User: The target is a translation initiation inhibitor from Pseudomonadota.

Target sequence: MMNNQAIFPADRHALYEQHGYSAAIRSGDLLFVSGQVGSRADGSAEPDFTAQVRLAFDNLKATLSAAGCGLEDLVDVTTFHTDPEKQFASVMEVKSEVFPSAPYPNWTAVGVNWLAGFDFEIKVIARVPSKVQ

Starting minibinder: SRRARDLTRRARNFAAAVARALGYDRPEEQRLEVEREDDIVTVVLAFRVGDQSRVLIIDDRGGFVNHVN

A model of the two together, with the target as the first chain:
């Protein structure tokens, strides 16, 4: 079994450790990222939905960066939505900004009843570039 | 049934919205299935938009999944 490395964004290490999980785990050349939400620095949800989706991607980028990855390294994306049909246009707007060209990661969107006060969550798997040790 | 027709309309409306968001007039519908089990109606709609294949699974109890390839 390969050794796993816990990854934390620079400004949130203690929060993750206090709640008993990692922001991401690197196992070999794959990075498994915990679901990211559009939380402000104090933990509150961004109230504007489109801005919340953008903030979720910003928080995702921070975790990816801590592991030497960027959005271009994503291979698998799962998103969770509290009202997918009404939220679709806003999600697609942000998605087109974030992933402007092929190849695109695969993607599964799932509707859920509750995300602890958030309306959007993104969970991903990335491939770690060979230049990162 | 009315539930099945309403849910099918919701699925097709979503597929149309996807096509419009991606710059196409309409989706290419490939498969539509309606399932009924334990008082839940589920629609599975497979469709294409450009070179993207999608499968929408939606039910009348708030369930929603959309796979994109």
């Amino acid at each position: 079994m390969m050794n796993n490395q816990a990854i934390f964004p620079a400004d949130r290490h203690a929060l993750y450790e206090q709640h008993g999980y990692s922001a991401a785990i690197r196992s070999g050349d794959l990075l498994f990222v915990s679901g990211q939400v559009g939380s402000r620095a104090d933990g509150s949800a961004e109230p504007d939905f489109t801005a919340q989706v953008r903030l979720a991607f910003d928080n995702l980028k921070a975790t990816l960066s801590a592991a030497g990855c960027g959005l271009e390294d994503l291979v698998d994306v799962t998103t969770f939505h509290t009202d997918p049909e009404k939220q679709f246009a806003s999600v697609m707007e942000v998605k087109s900004e974030v992933f402007p060209s092929a190849p695109y990661p695969n993607w599964t969107a799932v509707g859920v009843n509750w995300l602890a006060g958030f309306d959007f969550e993104i969970k991903v798997i990335a491939r770690v570039p060979s230049k990162v040790q | 049934s009315r539930r099945a027709r309403d849910l099918t309309r919701r699925a097709r409306n979503f597929a149309a919205a996807v096509a419009r968001a991606l710059g196409y007039d309409r989706p290419e519908e490939q498969r539509l299935e309606v399932e009924r089990e334990d008082d839940i109606v589920t629609v599975v709609l497979a469709f294409r938009v450009g070179d993207q294949s999608r499968v929408l699974i939606i039910d009348d109890r708030g369930g929603f999944v959309n796979h994109v390839n």

Model: Every structure and every change in binding here is predicted, not measured.

User: What happens with leucine in place of the binder's Val65 and phenylalanine in place of Val68?

Model: The design ranks worse than the start. Both edits enlarge side chains on the binder's fourth strand, but neither sequence docks convincingly, so contacts offer no explanation.

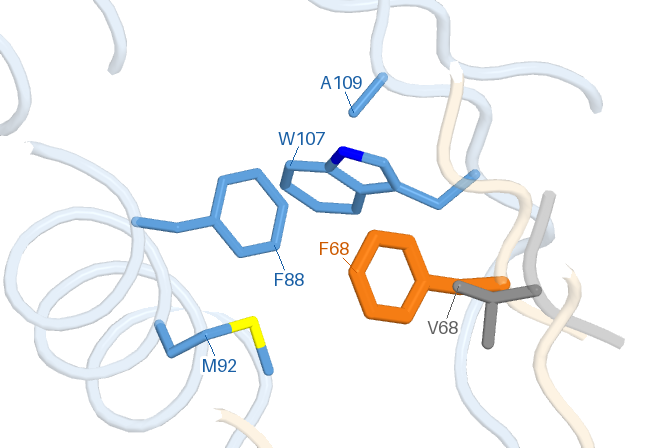
Phenylalanine in place of Val68 near Phe88, Met92 and Trp107, with the old side chain gray, the new one orange and target residues blue. Only one of the repeated predictions is pictured each time, with dashes for its possible hydrogen bonds; the text goes by what most predictions agree on, which may be fewer bonds.

User: And valine in place of Phe14, on the binder's helix, with isoleucine in place of Val68?

Model: This also ranks worse. There is still no reliable binding arrangement to interpret, and the start remains the current lead.

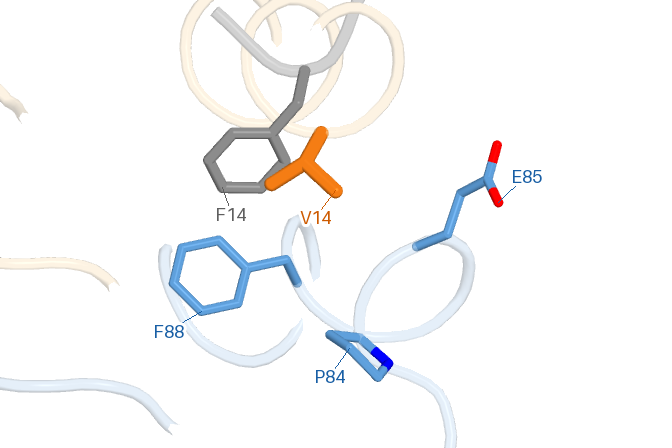
Valine in place of Phe14, near the target's Pro84, Glu85 and Phe88.

User: What about phenylalanine in place of Arg54?

Model: It ranks far better and becomes the current lead. A well-defined complex appears, with Phe54, on the third strand, resting against the target's Met92. An aromatic ring probably suits that nonpolar surface better than arginine, whose charge is costly to bury.

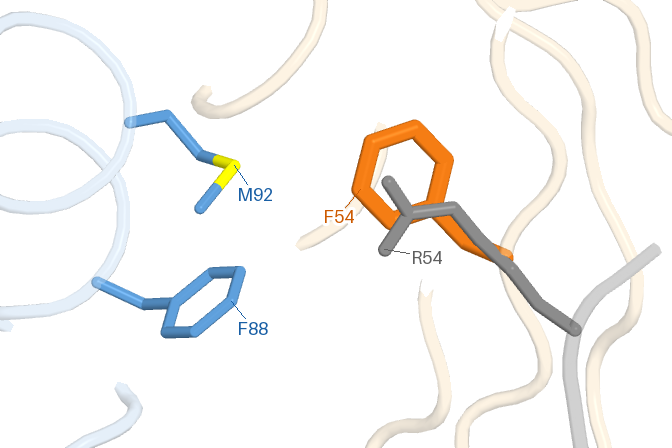
Phenylalanine in place of Arg54, with the target's Phe88 and Met92.

User: How about phenylalanine in place of Ala17 and methionine in place of Gln52?

Model: The pair ranks far worse, and the docking becomes uncertain again. In the current lead, Ala17 grazes the target's Ala89, while Gln52 hydrogen-bonds to its Lys95 and lies against its Tyr104. Methionine cannot supply that bond and the ring may crowd the helix, so either could be responsible.

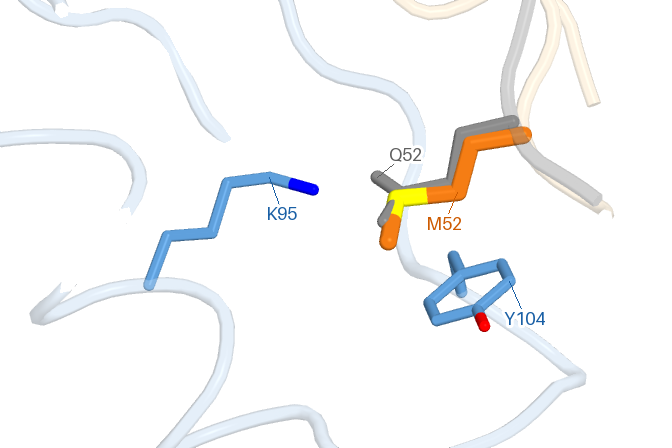
Methionine in place of Gln52, with the target's Lys95 and Tyr104.

User: What does valine in place of Leu22 do?

Model: It ranks far worse. Both side chains touch the target's Met92, but the fourth strand rearranges: the binder's Phe64 leaves the target's Pro84, and its backbone bond to Gly111 passes to the binder's Gly63. The shorter side chain may seat the whole binder differently.

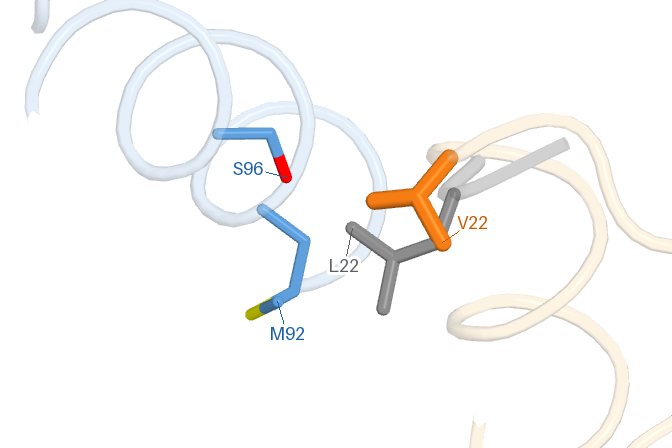
Valine in place of Leu22, with the target's Met92 and Ser96.

User: And arginine in place of His67?

Model: That ranks worse. Histidine nestles against the target's Thr108 and hydrogen-bonds to it, whereas arginine only brushes Thr108 and Trp107. The binder's Asn66 also loses the target's Phe88. A compact polar ring seems to fit here better than a long, flexible chain.

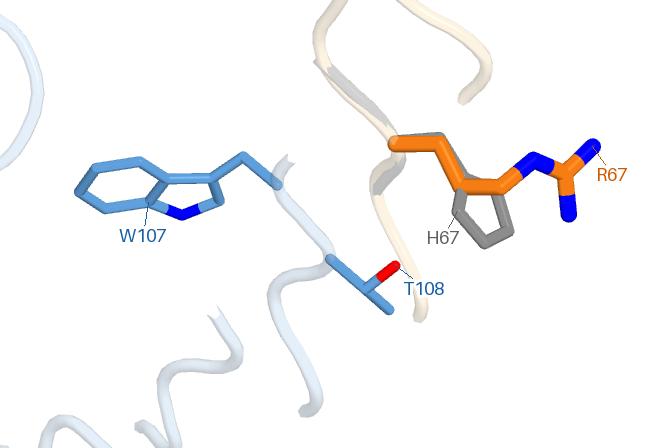
Arginine in place of His67, with the target's Trp107 and Thr108.

User: Suppose we have lysine in place of Ala17 and tyrosine in place of Phe64?

Model: The result ranks far worse. Lysine gains a hydrogen bond to the backbone of the target's Glu85, but tyrosine keeps only Val110, losing phenylalanine's contacts with Pro84, Ala109 and Gly111. Backbone bonds to the target's Gly111 and Ala109 move from binder positions 64 and 66 to 63 and 65. The strand pairing apparently slips by a residue, though either edit could trigger that.

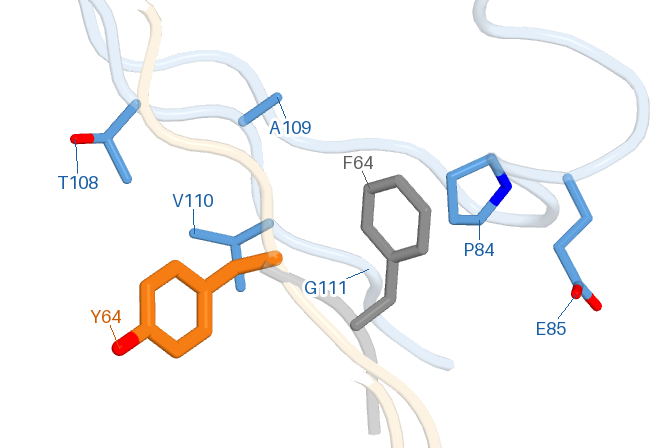
Tyrosine in place of Phe64, with the target's Pro84, Ala109, Val110 and Gly111.

User: What about alanine in place of Asn66 and isoleucine in place of Val68?

Model: This design ranks better and takes over as the current lead. Alanine gives up asparagine's contact with the target's Phe88 but keeps the backbone bond to Ala109. Isoleucine retains valine's hold on the target's Trp107 and also reaches Phe88 and Met92, while the binder's Val18 meets Met92. A more uniformly nonpolar interface may explain the gain.

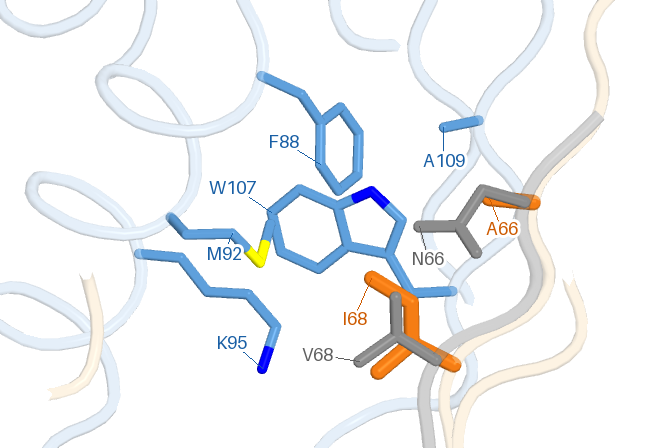
Isoleucine in place of Val68 and alanine in place of Asn66, with the target's Phe88, Met92, Trp107 and Ala109.

User: Now valine in place of Phe14, with isoleucine in place of Leu22?

Model: Together they rank far better, giving a new current lead. Position 14 trades the target's Phe88 for Glu85, and position 22 adds Ser96 to its Met92 contact. The binder's Arg10, Val18 and Phe54 gain contacts with Glu85, Ala89 and Phe88, respectively. Removing the bulky ring may let the helix settle closer, although the two edits' effects are not separated.

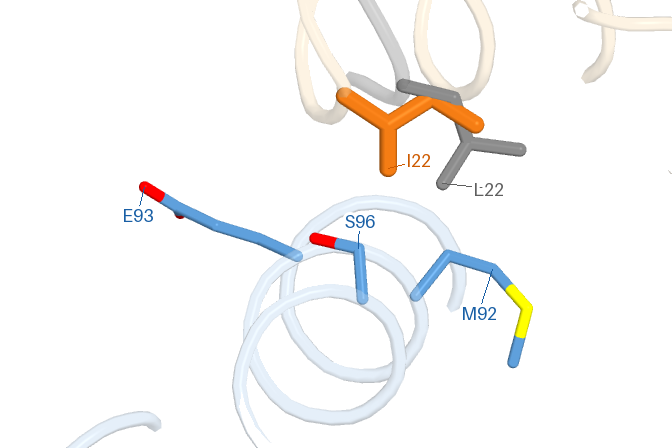
Isoleucine in place of Leu22, with the target's Met92, Glu93 and Ser96.

User: And leucine in place of Ile22, with threonine in place of Ile40?

Model: The ranking is about the same, so the current lead stays. Leucine keeps the target's Met92 and drops Ser96, suggesting that the serine contact matters little. Position 40, on the second strand, has no lasting contact with the target either way.

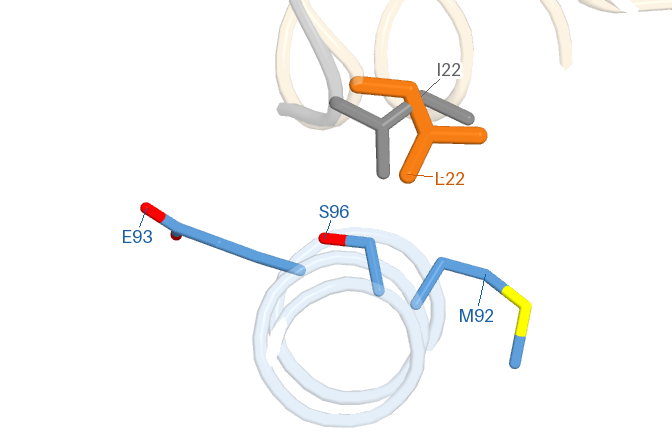
Leucine in place of Ile22, with the target's Met92, Glu93 and Ser96.

User: How about aspartate in place of Ser1 and threonine in place of Val65?

Model: It ranks roughly level, and neither edit is kept. The binder's first residue makes no consistent target contact, and threonine, shaped much like valine, skims the target's Thr108 and Ala109 just as lightly.

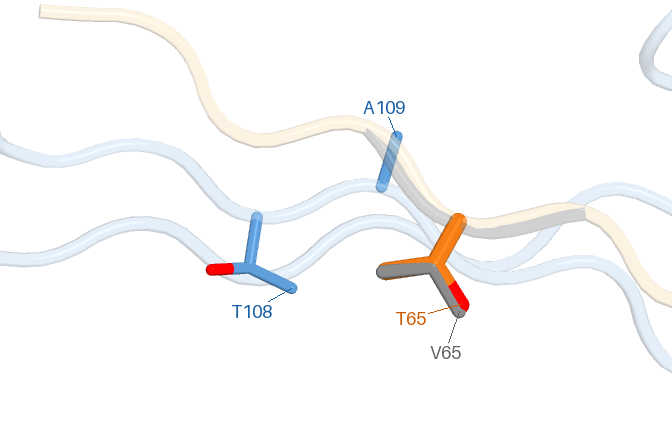
Threonine in place of Val65, with the target's Thr108 and Ala109.

User: What about valine in place of Ile68, by itself?

Model: The ranking is essentially unchanged, and Ile68 stays. Valine loses the target's Phe88 but preserves both the packing and the backbone bond with Trp107. Isoleucine's extra reach appears dispensable in this design.

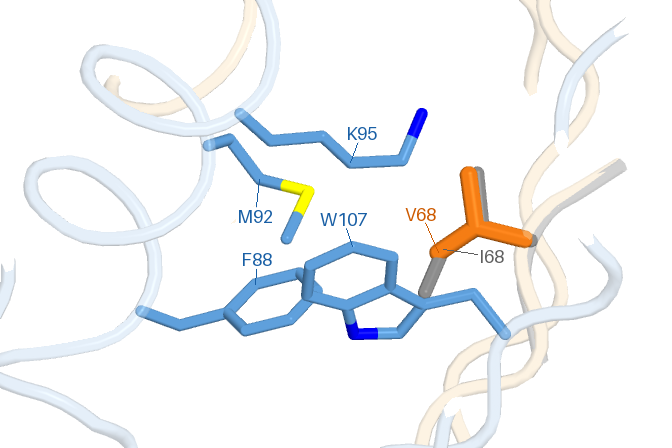
Valine in place of Ile68, with the target's Phe88, Met92 and Trp107.

User: And tryptophan in place of Phe54, with tyrosine in place of Val65?

Model: These rank far worse. Tryptophan still touches the target's Phe88 and Met92, and tyrosine presses on Thr108. However, the binder's Val18, His67 and Ile68 lose their packing against Ala89, Thr108 and Phe88, respectively. Despite some new contacts, the added bulk probably disturbs the fit.

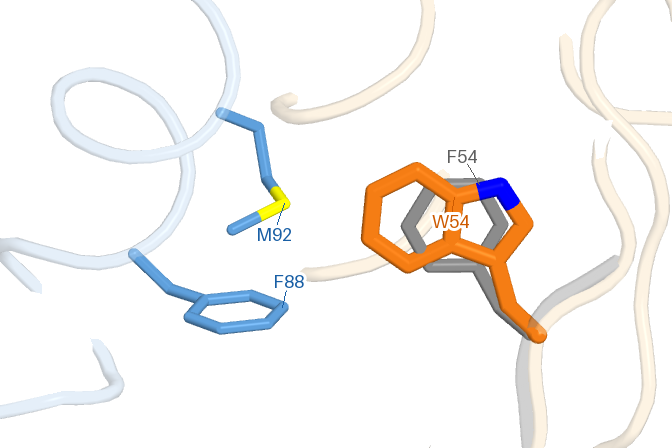
Tryptophan in place of Phe54, with the target's Phe88 and Met92.

User: What happens with methionine in place of Arg10 and lysine in place of Phe54?

Model: The design ranks far worse and no longer docks reliably. Methionine cannot form arginine's salt bridge with the target's Glu85, and lysine puts a charge where the ring covers Phe88 and Met92. That echoes the starting Arg54, though both edits may contribute.

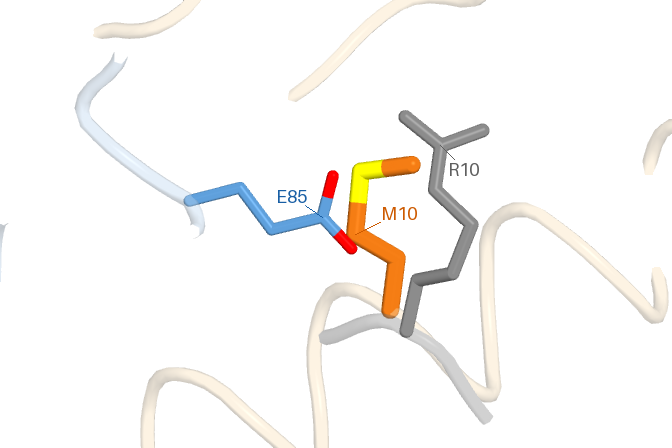
Methionine in place of Arg10, with the target's Glu85.

User: How about valine in place of Ala17 and isoleucine in place of Val18?

Model: This one ranks far worse. Val17 sits more firmly on the target's Ala89, but position 18 loses Ala89 while keeping Phe88 and Met92. The binder's Arg10 stops packing on Glu85, and Phe54 leaves Phe88. Larger side chains may prop the helix away from the target.

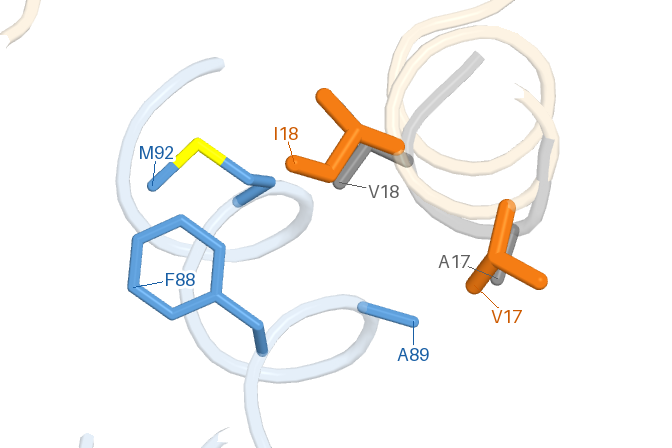
Isoleucine in place of Val18 and valine in place of Ala17, with the target's Phe88, Ala89 and Met92.

User: And lysine in place of Phe64, with tryptophan in place of Ile68?

Model: It too ranks far worse. Both backbone bonds survive, and tryptophan adds the target's Met92 and Ala109, but lysine loses phenylalanine's contact with Phe88. The binder's Val18 also leaves Ala89. Crowding at 68 or the missing ring at 64 could outweigh the added contacts.

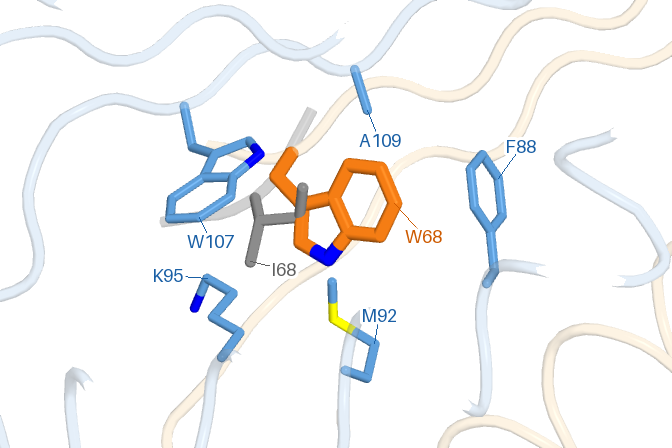
Tryptophan in place of Ile68, with the target's Phe88, Met92, Trp107 and Ala109.

User: What about isoleucine in place of Ala21 and threonine in place of Phe64?

Model: That combination ranks far worse. Position 21 extends from the target's Ala89 to Glu93, while the binder's Ile22 loses Ser96. Threonine keeps the target's Pro84 and the Gly111 backbone bond, but not Glu85 or Phe88. It may leave that surface underfilled, though bulk at 21 could also hurt.

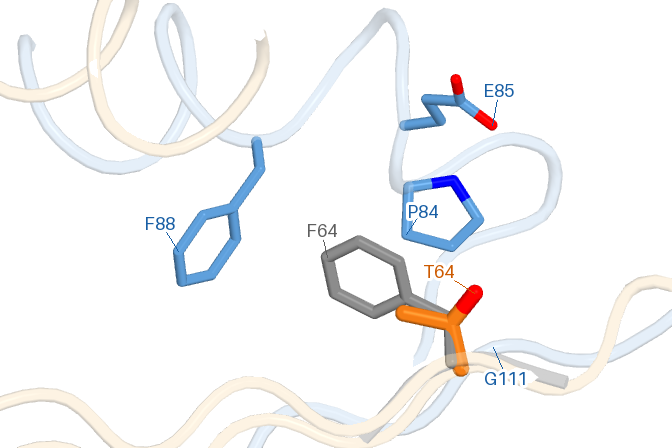
Threonine in place of Phe64, with the target's Pro84, Glu85, Phe88 and Gly111.

User: And tryptophan in place of Gln52, with leucine in place of Phe64?

Model: Again the design ranks far worse. Tryptophan lies against the target's Ser96 and Tyr104, but the hydrogen bond to Lys95 disappears, as does the one from the binder's Asp51 to Tyr104. Leucine, although nonpolar, misses the target's Phe88. Either loss could explain the drop.

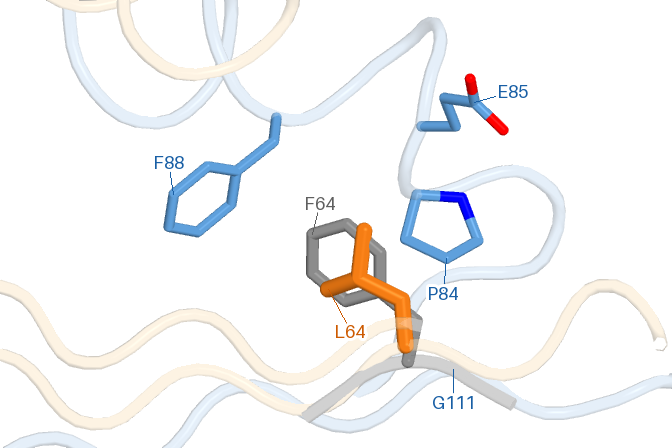
Leucine in place of Phe64, with the target's Pro84, Glu85, Phe88 and Gly111.

User: What about alanine in place of Phe54 and valine in place of Ile68?

Model: The pair ranks worse. Alanine loses the ring's contacts with the target's Phe88 and Met92. Valine keeps its backbone bond to Trp107 but packs against Met92 instead of Phe88 and Trp107. Since Val68 alone makes little difference, losing Phe54 is the likelier cause.

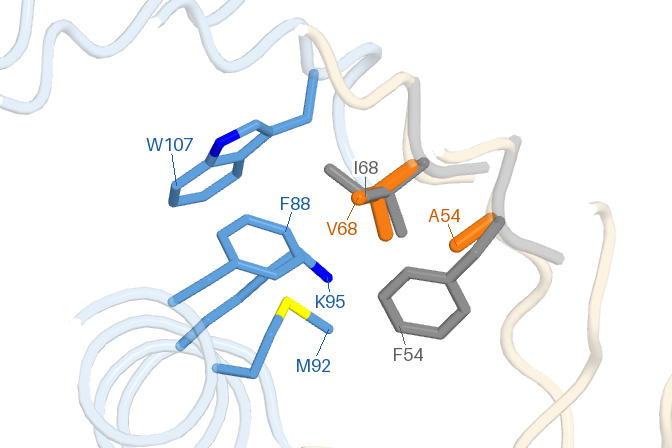
Valine in place of Ile68 and alanine in place of Phe54, with the target's Phe88, Met92 and Trp107.

User: Which design is best overall?

Model: The current lead, which carries Val14, Ile22, Phe54, Ala66 and Ile68. It ranks far better than the start and has a well-defined predicted interface.

Its sequence: SRRARDLTRRARNVAAAVARAIGYDRPEEQRLEVEREDDIVTVVLAFRVGDQSFVLIIDDRGGFVAHIN

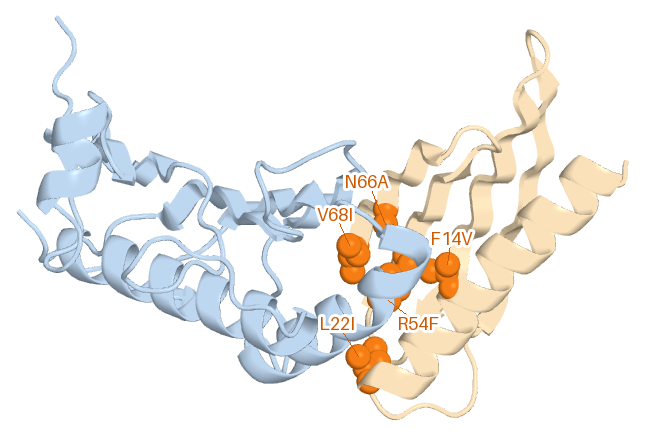
The final complex, with the target pale blue, the binder pale orange and side chains that differ from the start as orange spheres.

User: What does this target want from a binder?

Model: The predictions favor nonpolar cover for the target's Phe88 and Met92, beside a binder strand whose positions 64, 66 and 68 form backbone bonds with the target's Gly111, Ala109 and Trp107. Phenylalanine at binder position 54 has the clearest support. Phenylalanine also appears preferred at 64, though every replacement comes with another edit. Alanine suits 66, and isoleucine or valine suits 68.

On the binder's helix, they favor modest side chains: valine at 14 and 18, alanine at 17 and 21, and isoleucine or leucine at 22. Around the edges, the binder's Arg10, Asp51, Gln52 and His67 supply polar partners for the target's Glu85, Tyr104, Lys95 and Thr108, respectively.

They argue against positive charge at 54, valine at 22 and arginine at 67. Less certainly, since those edits come in pairs, they discourage extra bulk on the helix face or at 54, 65 and 68, even when it adds contacts.